The target was a HicB-like antitoxin domain protein from Lentilactobacillus. Its site spread across strands, a neighbouring helix and surrounding loops, and the binder was an antibody Fv.

The target sequence: MVKENARKLTYPIILHHEEIGYSVEIPDIDGAWTRGITKEEALNKAKNIIGTALIDQSKCPKPTPLKDIILSSNNGDAKTTVTVDMDYYQQLMSGKATRRKNA

The starting binder: VH: QVQLVQSGAEVKKPGSSVKVSCKASGYTFRDYDIEWVRQAPGQGLEWMGIISISSGKADYNQRFKGRVTITADESTSTAYMELSSLRSEDTAVYYCARENEFLGGAFDLWGQGTLVTVSS VL: DIVMTQTPLSLSVTPGQPASISCRSSQSLVISKGKSPLHWYLQKPGQSPQLLIYEVSKRASGVPDRFSGSGSGTDFTLKISRVEAEDVGVYYCMQTRRIHSTFGQGTKLEIK

Every structure and outcome here was predicted by a model, and none was measured. HC and LC mark the binder's heavy and light chains, each numbered sequentially; unprefixed residues are the target's.

The first trial, with the starting design as the current lead, was LC R98→D + LC I99→Q. The arginine had formed a salt bridge with E18 and bonded to R35 through its backbone, while the isoleucine lay against I20, R35, G36 and I37. The modelled interface deteriorated sharply. No reliable binding arrangement emerged, so we can only infer that an acid near E18, the loss of hydrophobic packing, or both were responsible.

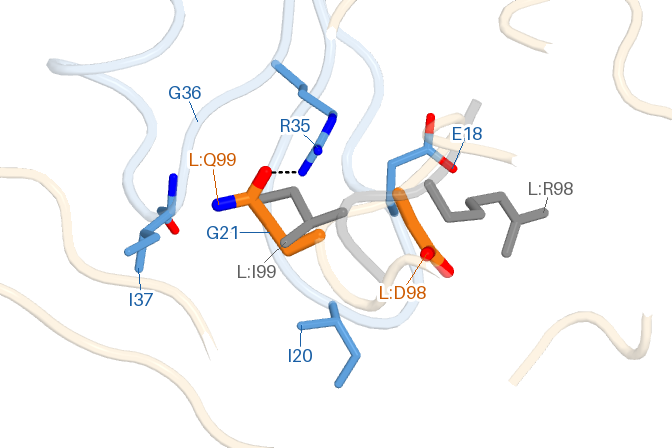
LC R98→D + LC I99→Q near E18, I20 and R35, with old side chains gray, new ones orange and target residues blue. Dashes in these pictures mark polar contacts in a single prediction; the text counts only contacts that most of the models share.

Next came HC R30→L + HC S55→R. The arginine had hydrogen-bonded to the backbone of R99, and the serine had grazed E41 and N102. The modelled interface held level, and the lead stayed. Leucine met K101 and the new arginine reached N102 and A103, apparently an even trade along the target's tail.

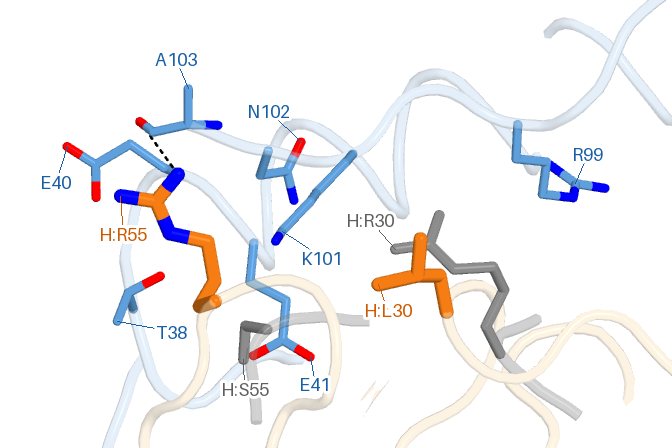
HC R30→L + HC S55→R near R99, K101, N102 and A103.

In LC T96→N + LC S101→K, both old residues had touched R35, the threonine closely and the serine faintly. Here the modelled interface deteriorated. Asparagine added a hydrogen bond to R35, but lysine brought a positive charge beside it, and HC E35 lost its salt bridge there. Repulsion was a plausible cause.

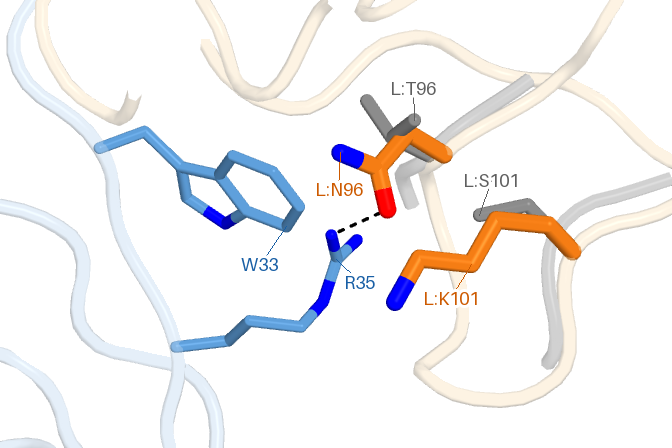
LC T96→N + LC S101→K beside W33 and R35.

The fourth trial was HC F102→G + LC P37→L. Phenylalanine had rested on I49 and T52 in the helix, and proline on W33. A large deterioration of the modelled interface followed, leaving no trustworthy pose. Glycine may have emptied a hydrophobic contact, or leucine may have crowded W33.

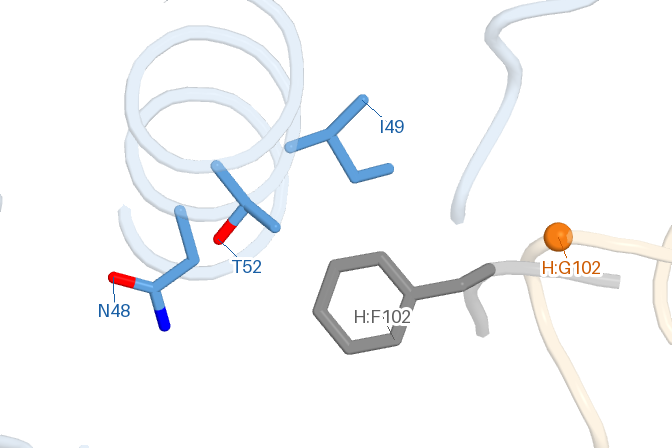
HC F102→G beside N48, I49 and T52.

HC S54→Y + LC H100→F replaced a serine that skimmed E41, K101 and N102 and a histidine that skimmed I20. The modelled interface was little altered. Tyrosine reached N44 and bonded to the tail's backbone, and phenylalanine settled on I20. These added contacts did not explain the lack of progress.

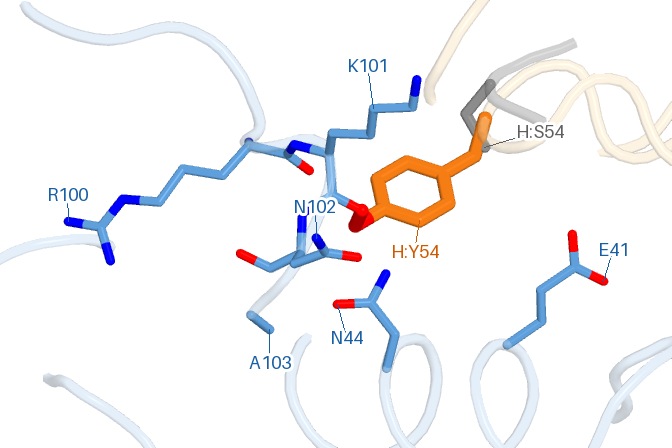
HC S54→Y among N44, R100, K101 and N102.

Then came HC D31→N + LC I31→L. Aspartate had paired with R99, and isoleucine had leaned on E25 and W33. The modelled interface came out about even. Asparagine exchanged the salt bridge for a backbone hydrogen bond, and leucine added H16, so both probably preserved enough of the old fit.

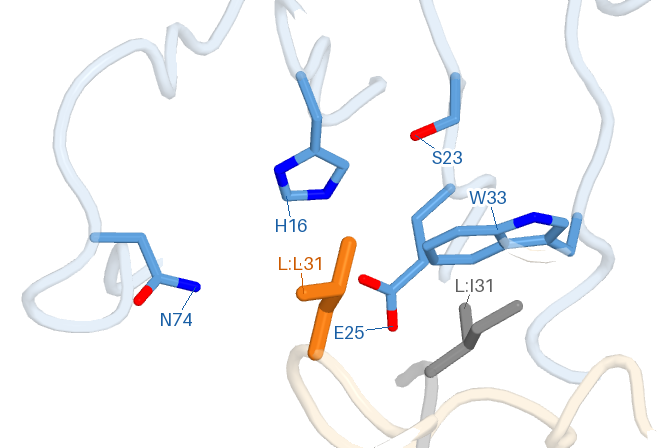
LC I31→L near H16, E25 and W33.

The seventh trial was LC S32→L + LC T96→W. Serine had hydrogen-bonded to E25 through backbone and side chain, and threonine had held R35. This pair made the modelled interface deteriorate. Tryptophan spread over W33, T34 and R35, but leucine sat against P27, and its loop lost contacts with D30 and G31. Giving up the E25 bonds may have outweighed the extra packing.

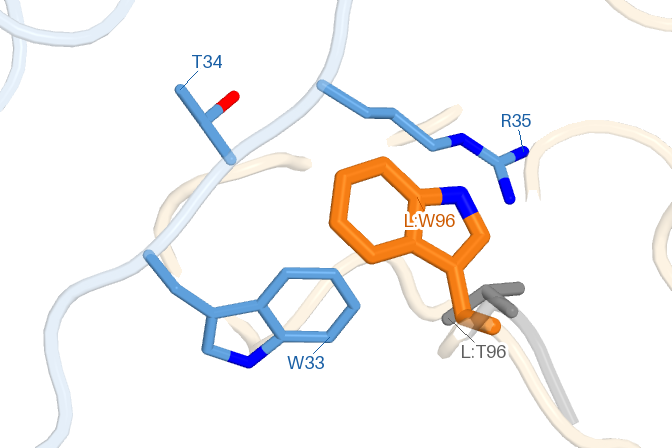
LC T96→W beside W33, T34 and R35.

HC E99→D + LC I99→W altered a glutamate paired with R35 and the isoleucine lying against I20 and I37. The modelled interface deteriorated. Yet aspartate kept the salt bridge, and tryptophan kept the packing while adding backbone bonds to E18 and R35, so the contacts offered no clear reason.

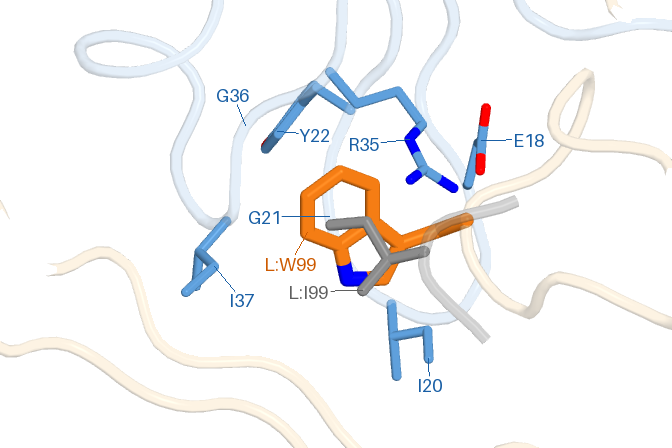
LC I99→W among E18, I20, R35 and I37.

In HC R30→N + LC S101→N, the old arginine had bonded to the R99 backbone and the serine had brushed R35. The modelled interface improved, and this became the current lead. HC N30 made no lasting contact, while LC N101 hydrogen-bonded to R35, plausibly suiting it as a neutral partner where lysine had not. HC E99 also gained a salt bridge to K45 and HC E101 a bond to N48, though both had appeared in the second trial without benefit.

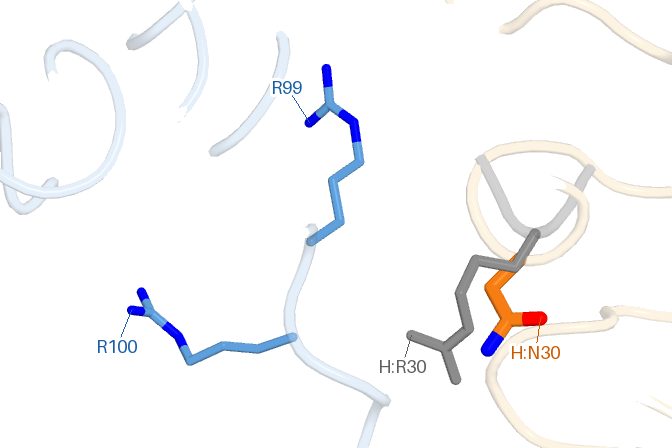
HC R30→N near R99 and R100.

On that lead came LC G34→H + LC N101→Y. Glycine had grazed D30 and G31, and asparagine had its new bond to R35. The result was a deterioration of the modelled interface. Histidine touched G31, tyrosine lay on R35 without bonding, and HC E35 lost its salt bridge. The ring probably disturbed the polar network around R35.

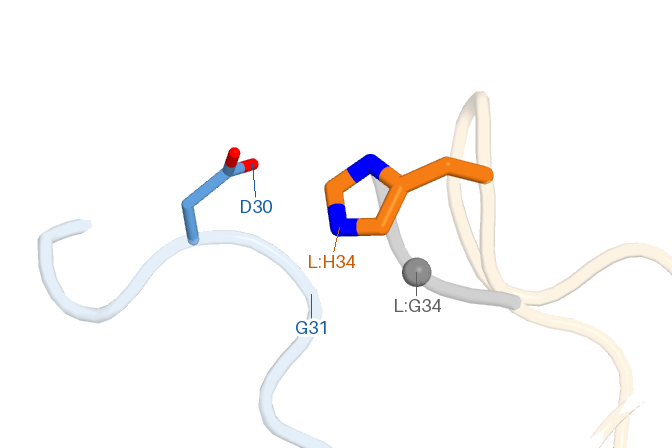
LC G34→H near D30 and G31, with the old binder overlaid on the new pose.

The eleventh trial, HC E101→D + LC R97→K, conserved both charges. Glutamate had lain along K45 and bonded to N48, and arginine had paired with E18. The modelled interface deteriorated severely. Aspartate turned to T34 and I49, lysine left E18, and HC E99 lost K45. Reach and shape seemed to matter beyond charge.

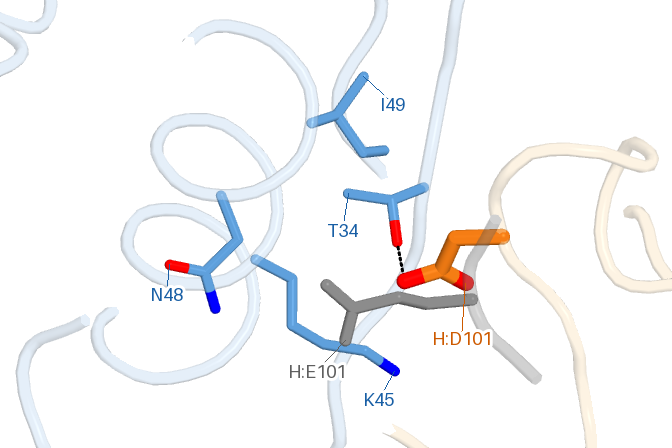
HC E101→D among T34, K45, N48 and I49.

HC D31→W + HC E101→W replaced the acid paired with R99 and the acid touching K45 and N48. Against the current lead, the modelled interface deteriorated. HC W31 moved to Y89 and L92, while HC W101 kept K45 but lost N48. Bulk apparently did not repay the lost polar bonds.

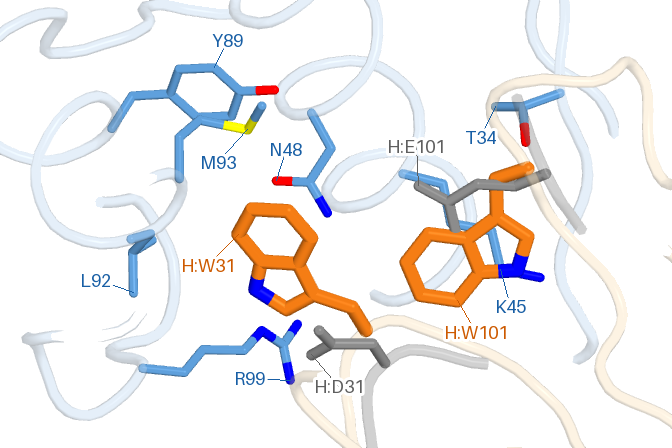
HC D31→W + HC E101→W near K45, N48, Y89, L92 and R99.

HC E101→D + LC S32→N changed that same partner of K45 and N48, along with the serine bonded to E25. The deterioration of the modelled interface was steep. Aspartate again shifted to T34 and I49, and asparagine left E25 for the backbone of I26 and A32. Suspicion fell on the recurring aspartate, although it was never tried alone.

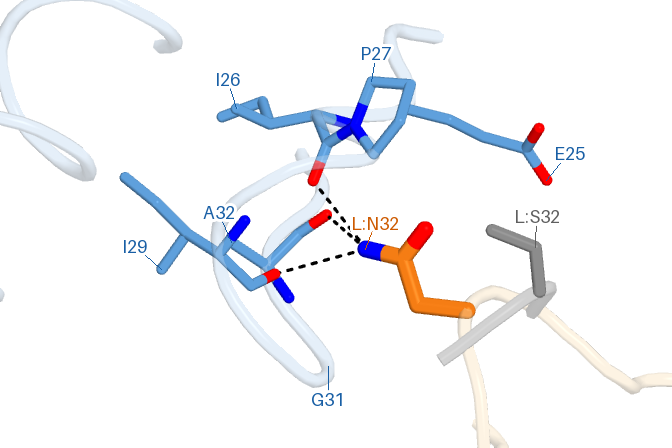
LC S32→N near E25, I26 and A32, with the old binder overlaid on the new pose.

Next was HC S54→N + HC D59→Y. In this lead, serine had bonded to N102 and aspartate had only brushed I20 and I37. The modelled interface stayed much the same. Asparagine engaged K101 and the N102 backbone, and tyrosine met I20, suggesting tolerant positions at the edge.

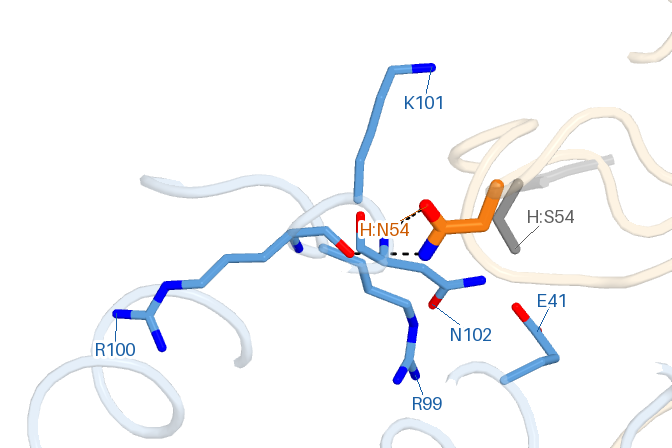
HC S54→N near E41, K101 and N102.

In HC G105→A + LC R98→K, glycine had scarcely reached R35, while arginine had paired with E18 and bonded through its backbone to R35. The modelled interface improved, and both changes were carried forward. Alanine's methyl group lay against R35, perhaps filling a small gap. Lysine kept the backbone bond without the salt bridge, which thus looked dispensable, and LC K35 regained its pairing with D30.

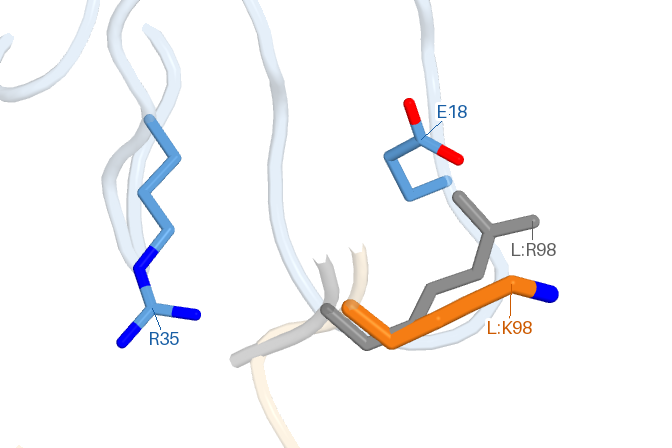
LC R98→K beside E18 and R35.

HC S55→M + HC E101→Y replaced a serine with no stable contact and the glutamate on K45 and N48. An improvement in the modelled interface made this the current lead. Methionine lay across E40 and E41, while tyrosine covered K45, N48 and I49 and hydrogen-bonded to N48. Unlike aspartate or tryptophan, it kept that bond while adding packing, a likely advantage, though methionine may share the credit.

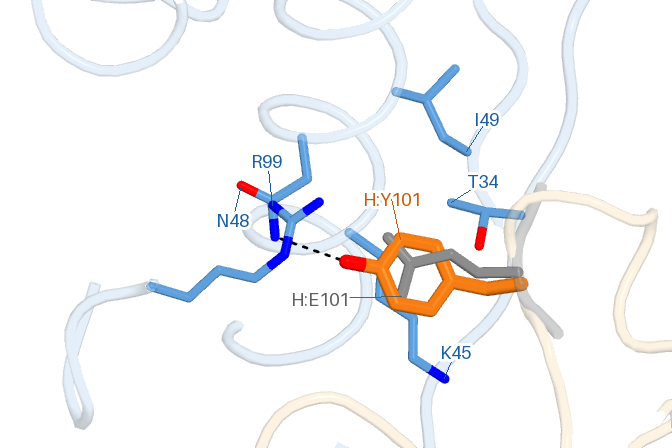
HC E101→Y among K45, N48 and I49.

HC D31→E + HC M55→Y changed the aspartate paired with R99 and the methionine on E40 and E41. The modelled interface was essentially unchanged, and the lead stood. Both replacements kept the same contacts, which probably explained the tie.

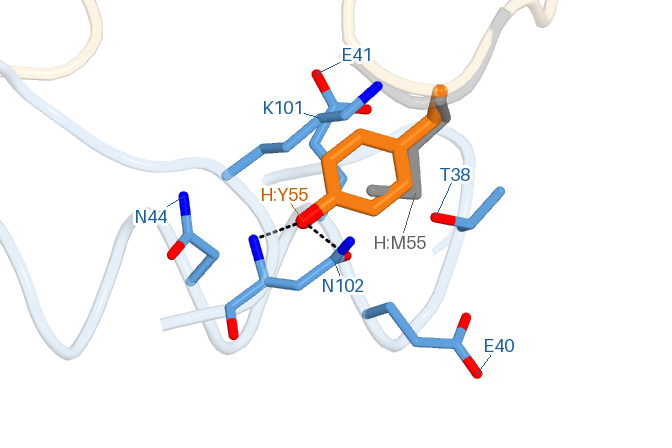
HC M55→Y near T38, E40 and E41.

The best design overall carried HC R30→N + HC S55→M + HC E101→Y + HC G105→A + LC R98→K + LC S101→N, and its modelled interface was confidently predicted and greatly improved over the start.

Its sequence: VH: QVQLVQSGAEVKKPGSSVKVSCKASGYTFNDYDIEWVRQAPGQGLEWMGIISISMGKADYNQRFKGRVTITADESTSTAYMELSSLRSEDTAVYYCARENYFLGAAFDLWGQGTLVTVSS VL: DIVMTQTPLSLSVTPGQPASISCRSSQSLVISKGKSPLHWYLQKPGQSPQLLIYEVSKRASGVPDRFSGSGSGTDFTLKISRVEAEDVGVYYCMQTRKIHNTFGQGTKLEIK

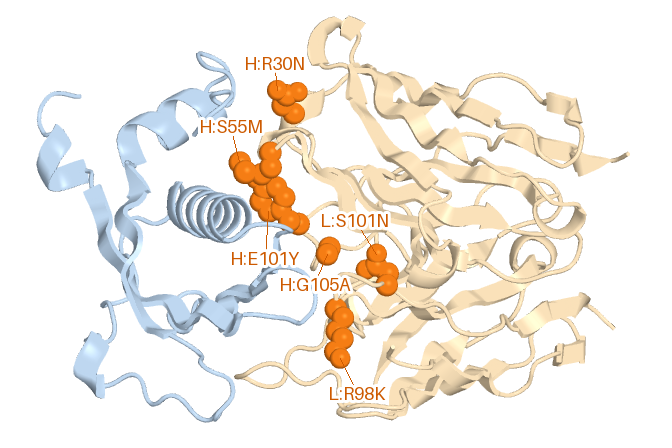
The whole final complex, with the target pale blue, the binder pale orange and changed side chains as orange spheres.

So what did this target want? With the caution that changes always came in pairs, the predictions favored surrounding R35 with acids at HC 35 and HC 99, a small alanine at HC 105, a neutral hydrogen-bonding side chain at LC 101, and backbone bonds from LC 96 and LC 98. On the helix they favored phenylalanine at HC 102, a tyrosine at HC 101 that both packed and bonded to N48, and methionine or tyrosine at HC 55. Across the strands and loops, they favored keeping LC R97 for E18, LC S32 for E25, LC P37 for W33, and LC I99 for I20 and I37.

They disfavored designs with a positive charge or large ring close against R35, an acid at LC 98, or a shortened side chain at HC 101 or HC 102. Extra contacts with the target's tail brought no predicted gain.